# Tuning a minibinder against a CheX-like protein

The starting design was a 94-residue minibinder that laid its first two helices across a largely helical face of its target, a chemotaxis phosphatase CheX-like domain-containing protein from Eubacteriales.

Target sequence: MKDRILGKYIAKNHTGNVFTDNELQVIRQGNTDKMVETFLHMGNDYYNTQMQCTINSLGMFMDGDIELDHIDFERTYRGEFIGCQIMDGDIDVFLGIAGNDKELLKVASTFAQEDIKEFDADAYDALCEFINVINGAYATKLGENDVEVTLHPPVFYKNTEVTAEDGFYVVTFNMENNLFKILMAADNKIQLSA

Starting binder sequence: SLENTPERQQRWKELGIKGIYFAMDKSKKDALEAETDEQRRNIAEEMAIAIKKFNIVFKDLETTLEFAKDFADFLKEHIGDNAHDHFVEVFLSR

In silico complex, binder last:
């Protein structure tokens, strides 16, 4: 399968039946947007686009083996570290990158293409810029459909809880035996609290 | 939480530039290995979006245009007009 991020997840979560001809064509073409649309069932178009932008950004900007591990839908998430970005305007958007220091240091070093030794300002900067990459792509896609949003600077939090009454996605990725999470809220306002 | 200073904003921009060059190199290799025009157009589209977002985040049109020229020239010389024209169309769209 050409899309290394989605292939194992799709194979694992497909039923015991063979793929349809259409599904096989989508897999053979390796188009991430079509694979997300066809296989992930992200609830609505805003979330579908948010996931597409996330998967594409991981594929384009990260070296190494990254796989989608699983997708959860939650009303609360508490994490040791969460890099966060809000966009607002026509809709409210939240994107977070979450994990412990070891997990996030690996992601930061991979994005920055350097061996970041300590989970400090250098790691935070790399994670913040990667969040900008995802949300810049998302804002561009939203704008193509006349949905205008403004990016606010990313902020890094410690020991923080994310809540949303209507829920949000907690998406777990595996980067070479290193798990990390992407938190996604689209057209949905979150709250942050200690 | 870290202060949002001009020095940190400049470091974010430097990481962004490094990221775009990484993504361009990877996309160039993928385009050369692609089997269909649809795959080549998809690569071109995603790269156009990635380059446009740089300007959304950093408001540096000169650097953004340098990226776009670099990738458009590659497509024209090594891939073909179908992918090149699609890249330009997506890059110039609003």
């Amino acid at each position: 399968m050409k899309d290394r991020i989605l292939g194992k997840y799709i194979a694992k979560n497909h039923t015991g039946n063979v793929f349809t001809d259409n599904e096989l064509q989508v897999i053979r073409q390796g188009n991430t947007d079509k694979m997300v649309e066809t296989f992930l069932h992200m609830g609505n178009d805003y979330y579908n686009t948010q996931m597409q932008c996330t998967i594409n950004s991981l594929g384009m900007f990260m070296d190494g083996d990254i796989e989608l591990d699983h997708i959860d839908f939650e009303r609360t998430y508490r994490g040791e570290f969460i890099g966060c970005q809000i966009m607002d305007g026509d809709i409210d958007v939240f994107l977070g990158i979450a994990g412990n220091d070891k997990e996030l240091l690996k992601v930061a070093s991979t994005f920055a293409q350097e061996d970041i030794k300590e989970f400090d300002a250098d790691a935070y900067d790399a994670l913040c810029e990667f969040i900008n990459v995802i949300n810049g792509a998302y804002a561009t896609k939203l704008g193509e459909n006349d949905v205008e949003v403004t990016l606010h600077p990313p902020v890094f939090y410690k020991n923080t809880e994310v809540t949303a009454e209507d829920g949000f996605y907690v998406v777990t990725f595996n980067m070479e035996n290193n798990l990390f999470k992407i938190l996604m809220a689209a057209d949905n306002k979150i709250q942050l609290s200690a | 939480s870290l202060e949002n200073t001009p020095e940190r904003q400049q470091r974010w921009k430097e990481l962004g530039i490094k990221g775009i060059y990484f993504a361009m190199d990877k996309s160039k290799k993928d385009a050369l290995e692609a089997e269909t025009d649809e795959q080549r157009r998809n690569i071109a589209e995603e790269m156009a979006i990635a380059i446009k977002k740089f300007n959304i985040v950093f408001k540096d049109l000169e650097t953004t245009l340098e990226f776009a020229k670099d990738f458009a020239d590659f497509l024209k010389e090594h891939i073909g007009d179908n992918a090149h024209d699609h890249f330009v169309e997506v890059f110039l769209s609003r």

On binder helix 1, R8, R11, W12 and L15 gathered around target D125, while F22 and A23 met target F61. Helix 2 ran from target Q29 past M60 to E129 and T140. All structures and binding effects here were predicted by computer, not measured in a laboratory.

## Round 1: S1V

S1V left predicted binding about the same. The serine at the binder's N-terminus had grazed target V155 and F156, whereas valine rested against V155 and Y157. Binder E38 also gained a salt bridge to target K34, but these contacts brought no clear advantage, and the start remained the running best.

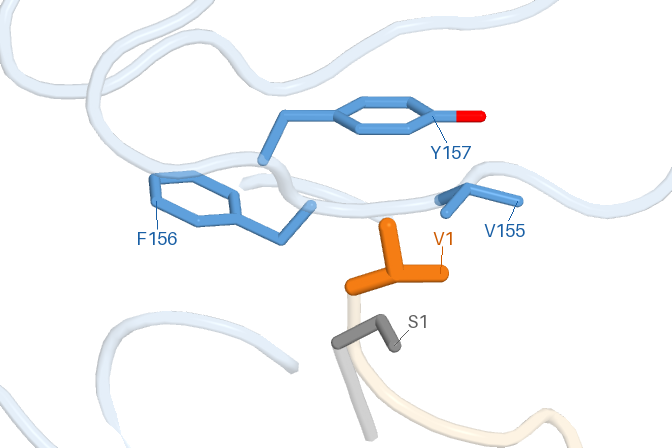
S1V beside target V155, F156 and Y157, with the old side chain gray, the new one orange and target residues blue. Dashes in these pictures mark polar contacts in a single prediction; the description keeps to bonds found in a majority of the models.

## Round 2: E45D

E45D, in helix 2, made no real difference to the prediction and was set aside. Both acids only brushed target K141, so shortening the side chain probably had little to disturb.

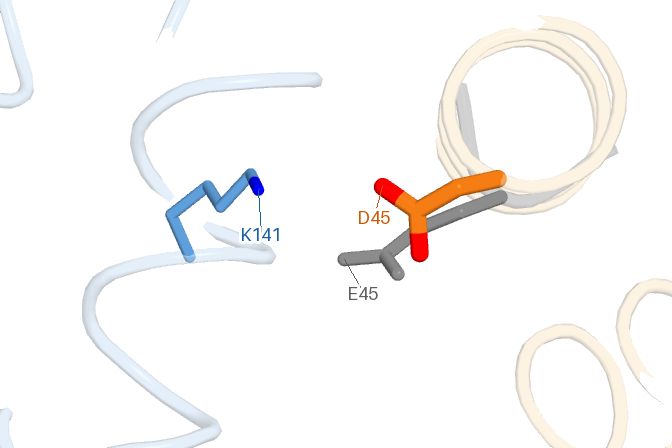
E45D with target K141.

## Round 3: I49Q

I49Q was predicted to weaken binding. This helix 2 isoleucine had packed against target A137; glutamine instead hydrogen-bonded to target K141, and binder K18 lost its packing with target Q113. The polar bond apparently could not replace the nonpolar fit.

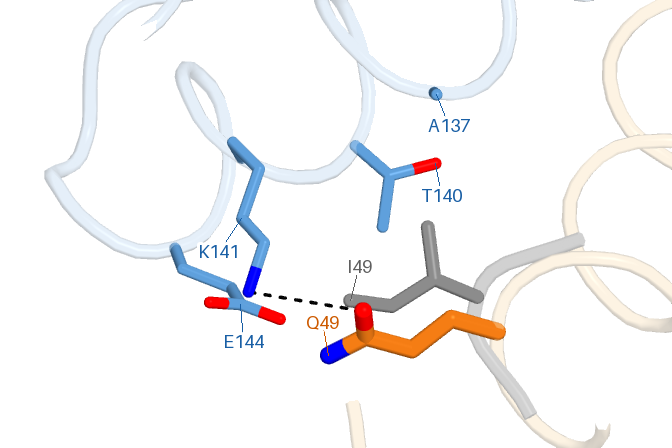
I49Q among target A137, T140, K141 and E144.

## Round 4: R8N

R8N came out far behind in the prediction. The helix 1 arginine had formed a salt bridge with target D125. With the short, neutral asparagine, the binder could not be placed reliably, suggesting that this charge pair helped anchor it.

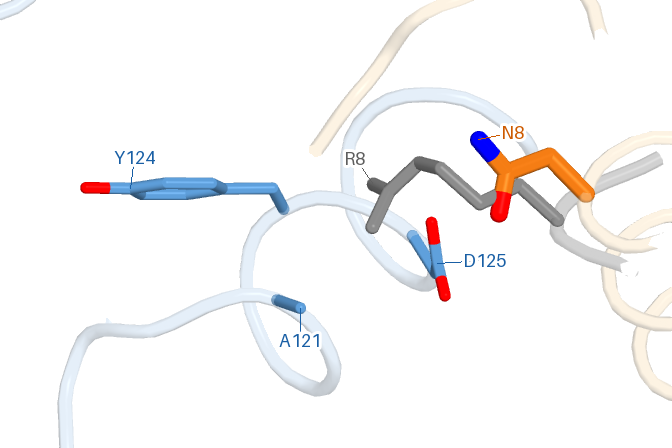
R8N with target A121, Y124 and D125.

## Round 5: E45K

With E45K, the design was predicted to bind more tightly, and it became the running best. Glutamate had grazed target K141, while lysine grazed target D33. Reversing the charge might have suited those neighbors, but such faint contacts did not establish a reason.

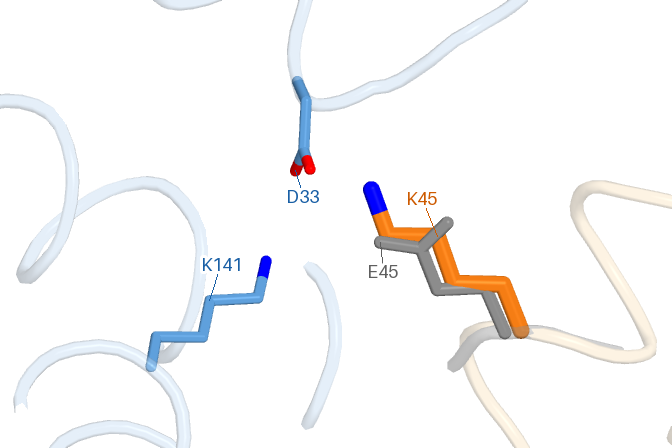
E45K with target D33 and K141.

## Round 6: E38L

E38L was expected to hurt binding relative to the new running best. The helix 2 glutamate had only skimmed target Q29, and leucine packed against it. Closer contact did not help, perhaps because a greasy side chain was ill suited to this polar spot.

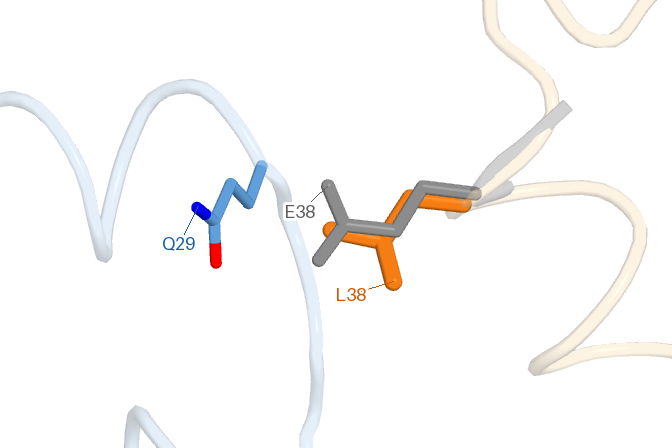
E38L with target Q29.

## Round 7: L15H

The L15H variant was predicted to bind far more weakly. In helix 1, leucine had nestled against target A112, D125 and E129. Histidine kept the latter two but exchanged A112 for A126, and binder R94 lost a salt bridge to target D146. A flat, polar ring probably fitted poorly where leucine had sat.

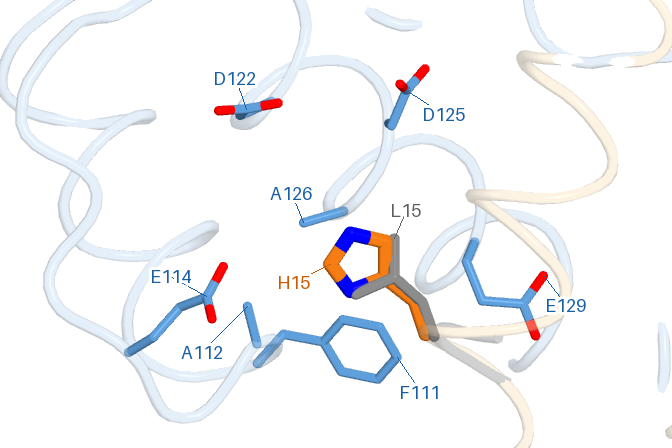
L15H among target residues including A112, D125, A126 and E129.

## Round 8: W12R

W12R came out level in the prediction, so tryptophan stayed in helix 1. It had hydrogen-bonded to target D125 and lain against D125, C128, P153 and P154. Arginine retained packing with D125 and C128, formed a salt bridge to D125 and hydrogen-bonded to the P154 backbone. Those polar links plausibly offset the lost ring packing.

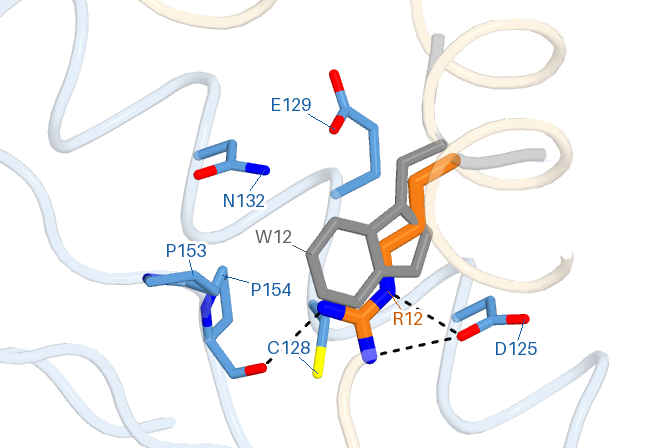
W12R with target residues including D125, C128, P153 and P154.

## Round 9: F58H

F58H was predicted to strengthen binding and joined E45K in the running best. The helix 2 phenylalanine had leaned on target E129, whereas histidine hydrogen-bonded to it. Binder K53 also gained contact with target A137. A ring able to donate a hydrogen bond was likely a better partner for the carboxylate.

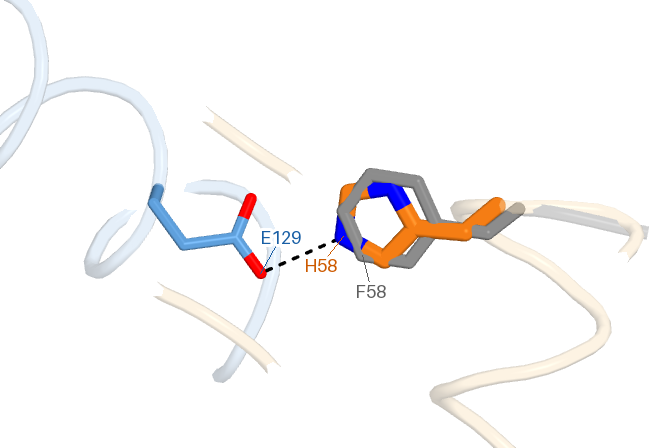
F58H with target E129.

## Round 10: K45E

The reversal K45E had little predicted effect, and the running best kept lysine. Its light touch on target D33 gave way to no lasting contact, while binder R11 gained a salt bridge to target D122. The earlier benefit of lysine may therefore have depended on the rest of the design.

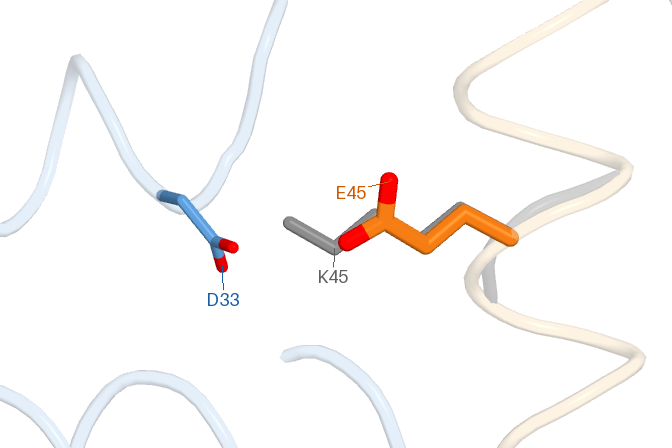
K45E with target D33.

## Round 11: F22E

F22E was expected to hurt binding badly. The helix 1 ring had packed against target F61, M62, D63 and Q113; glutamate held no stable contact. Binder W12, L15 and K18 lost some packing too. Removing the ring and placing a negative charge near target D63 probably loosened much of the helix.

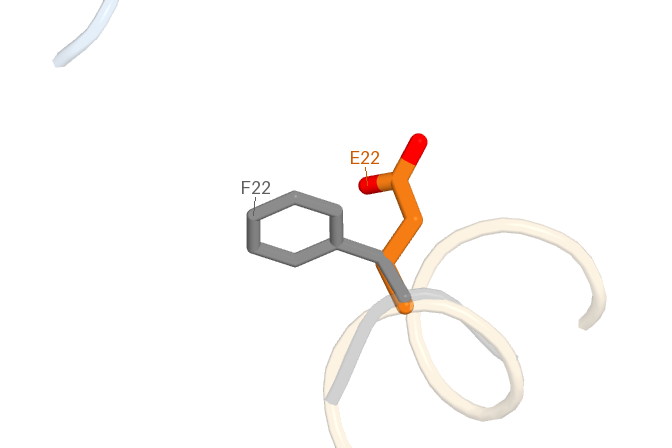
F22E, with the old binder overlaid on the new pose and no target residue near enough to draw.

## Round 12: E38D

Predicted binding held steady with E38D, which was not kept. In this running best, glutamate formed a salt bridge with target K34, while the shorter aspartate found no consistent partner. That bridge thus appeared dispensable.

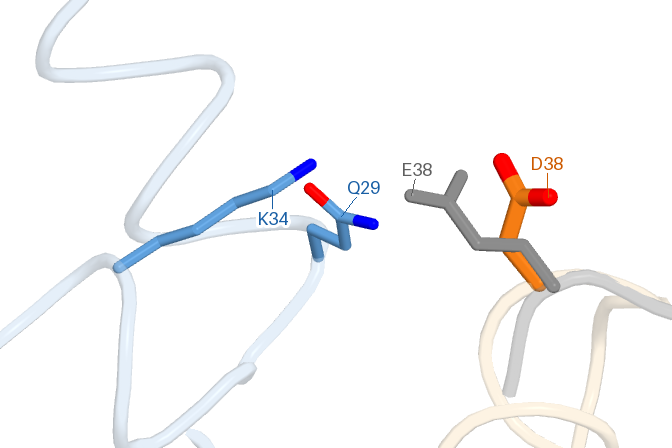
E38D with target Q29 and K34.

## Round 13: M47W

M47W came out behind in the prediction. The helix 2 methionine had scarcely reached target M60, and tryptophan pressed against it. However, binder F22 lost its packing with target F61 and M62, and binder K26 approached the similarly charged target R4. The added bulk seemed to displace more useful contacts.

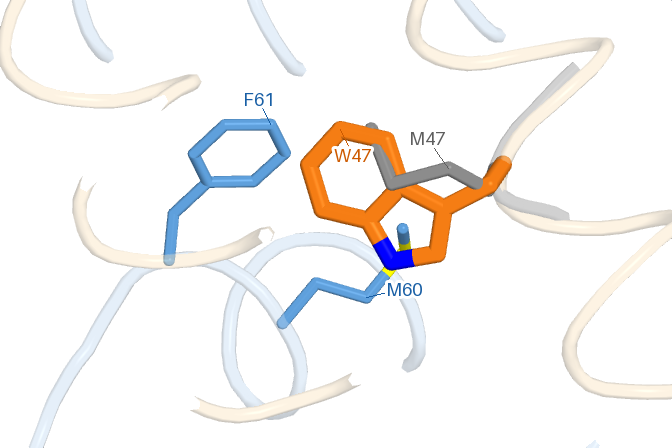
M47W with target M60 and F61.

## Round 14: Q39L

Q39L, in helix 2, was predicted to weaken binding. Glutamine had brushed target R28 and Q29, and leucine brushed Q29 and G30, which explained little. Binder K26 again moved near target R4, so repulsion may have contributed.

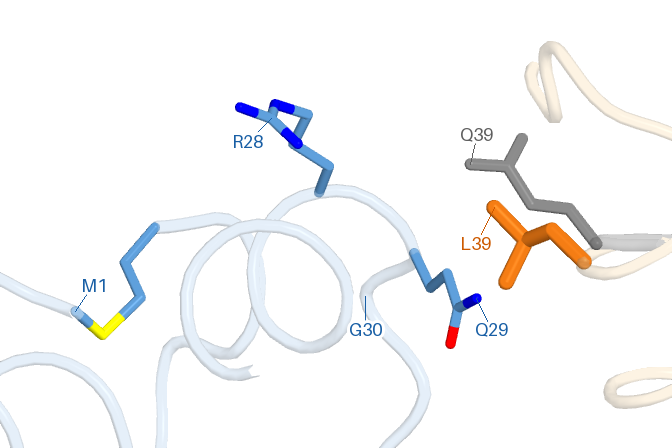
Q39L with target M1, R28, Q29 and G30.

## Round 15: K53G

K53G came out ahead in the prediction and was kept. The helix 2 lysine had lain against target V133, G136 and A137; glycine only skimmed G136, A137 and T140. Meanwhile, binder E46 gained a hydrogen bond to target N56, and binder I56 gained packing against target A139. Removing the long side chain may have let the helix settle more snugly.

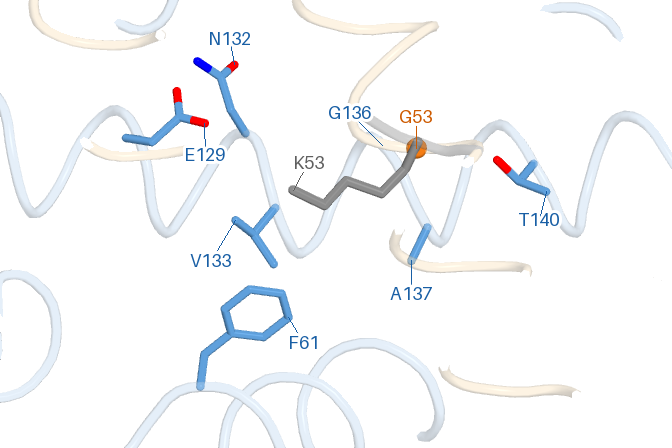
K53G among target residues including V133, G136, A137 and T140.

## The design with E45K, F58H and K53G

The best design overall carried these three edits and was predicted to bind far more tightly than the start, with a confidently modelled interface.

Its sequence: SLENTPERQQRWKELGIKGIYFAMDKSKKDALEAETDEQRRNIAKEMAIAIKGFNIVHKDLETTLEFAKDFADFLKEHIGDNAHDHFVEVFLSR

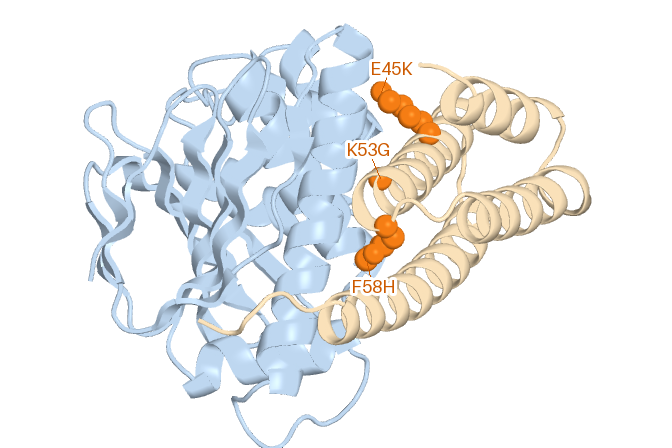
The whole final complex, with the target pale blue, the binder pale orange and the E45K, K53G and F58H sites as orange spheres.

## What this target wanted from a binder

On binder helix 1, the predictions favored a long, positive side chain at position 8 to pair with target D125, an aliphatic leucine at 15 against target A112, and an aromatic ring at 22 beside target F61 and M62. The edits tried there cost the most. Position 12 accepted tryptophan or arginine, both of which bonded to target D125.

On helix 2, they favored nonpolar isoleucine at 49 against target A137, tiny glycine at 53 opposite target G136, and hydrogen-bonding histidine at 58 for target E129. Lysine at 45 was preferred in only one setting.

The predictions argued against leucine at the polar binder positions 38 and 39, and against tryptophan's bulk at 47. Extra packing alone did not guarantee a predicted gain; how the rest of the interface sat after an edit seemed to matter too.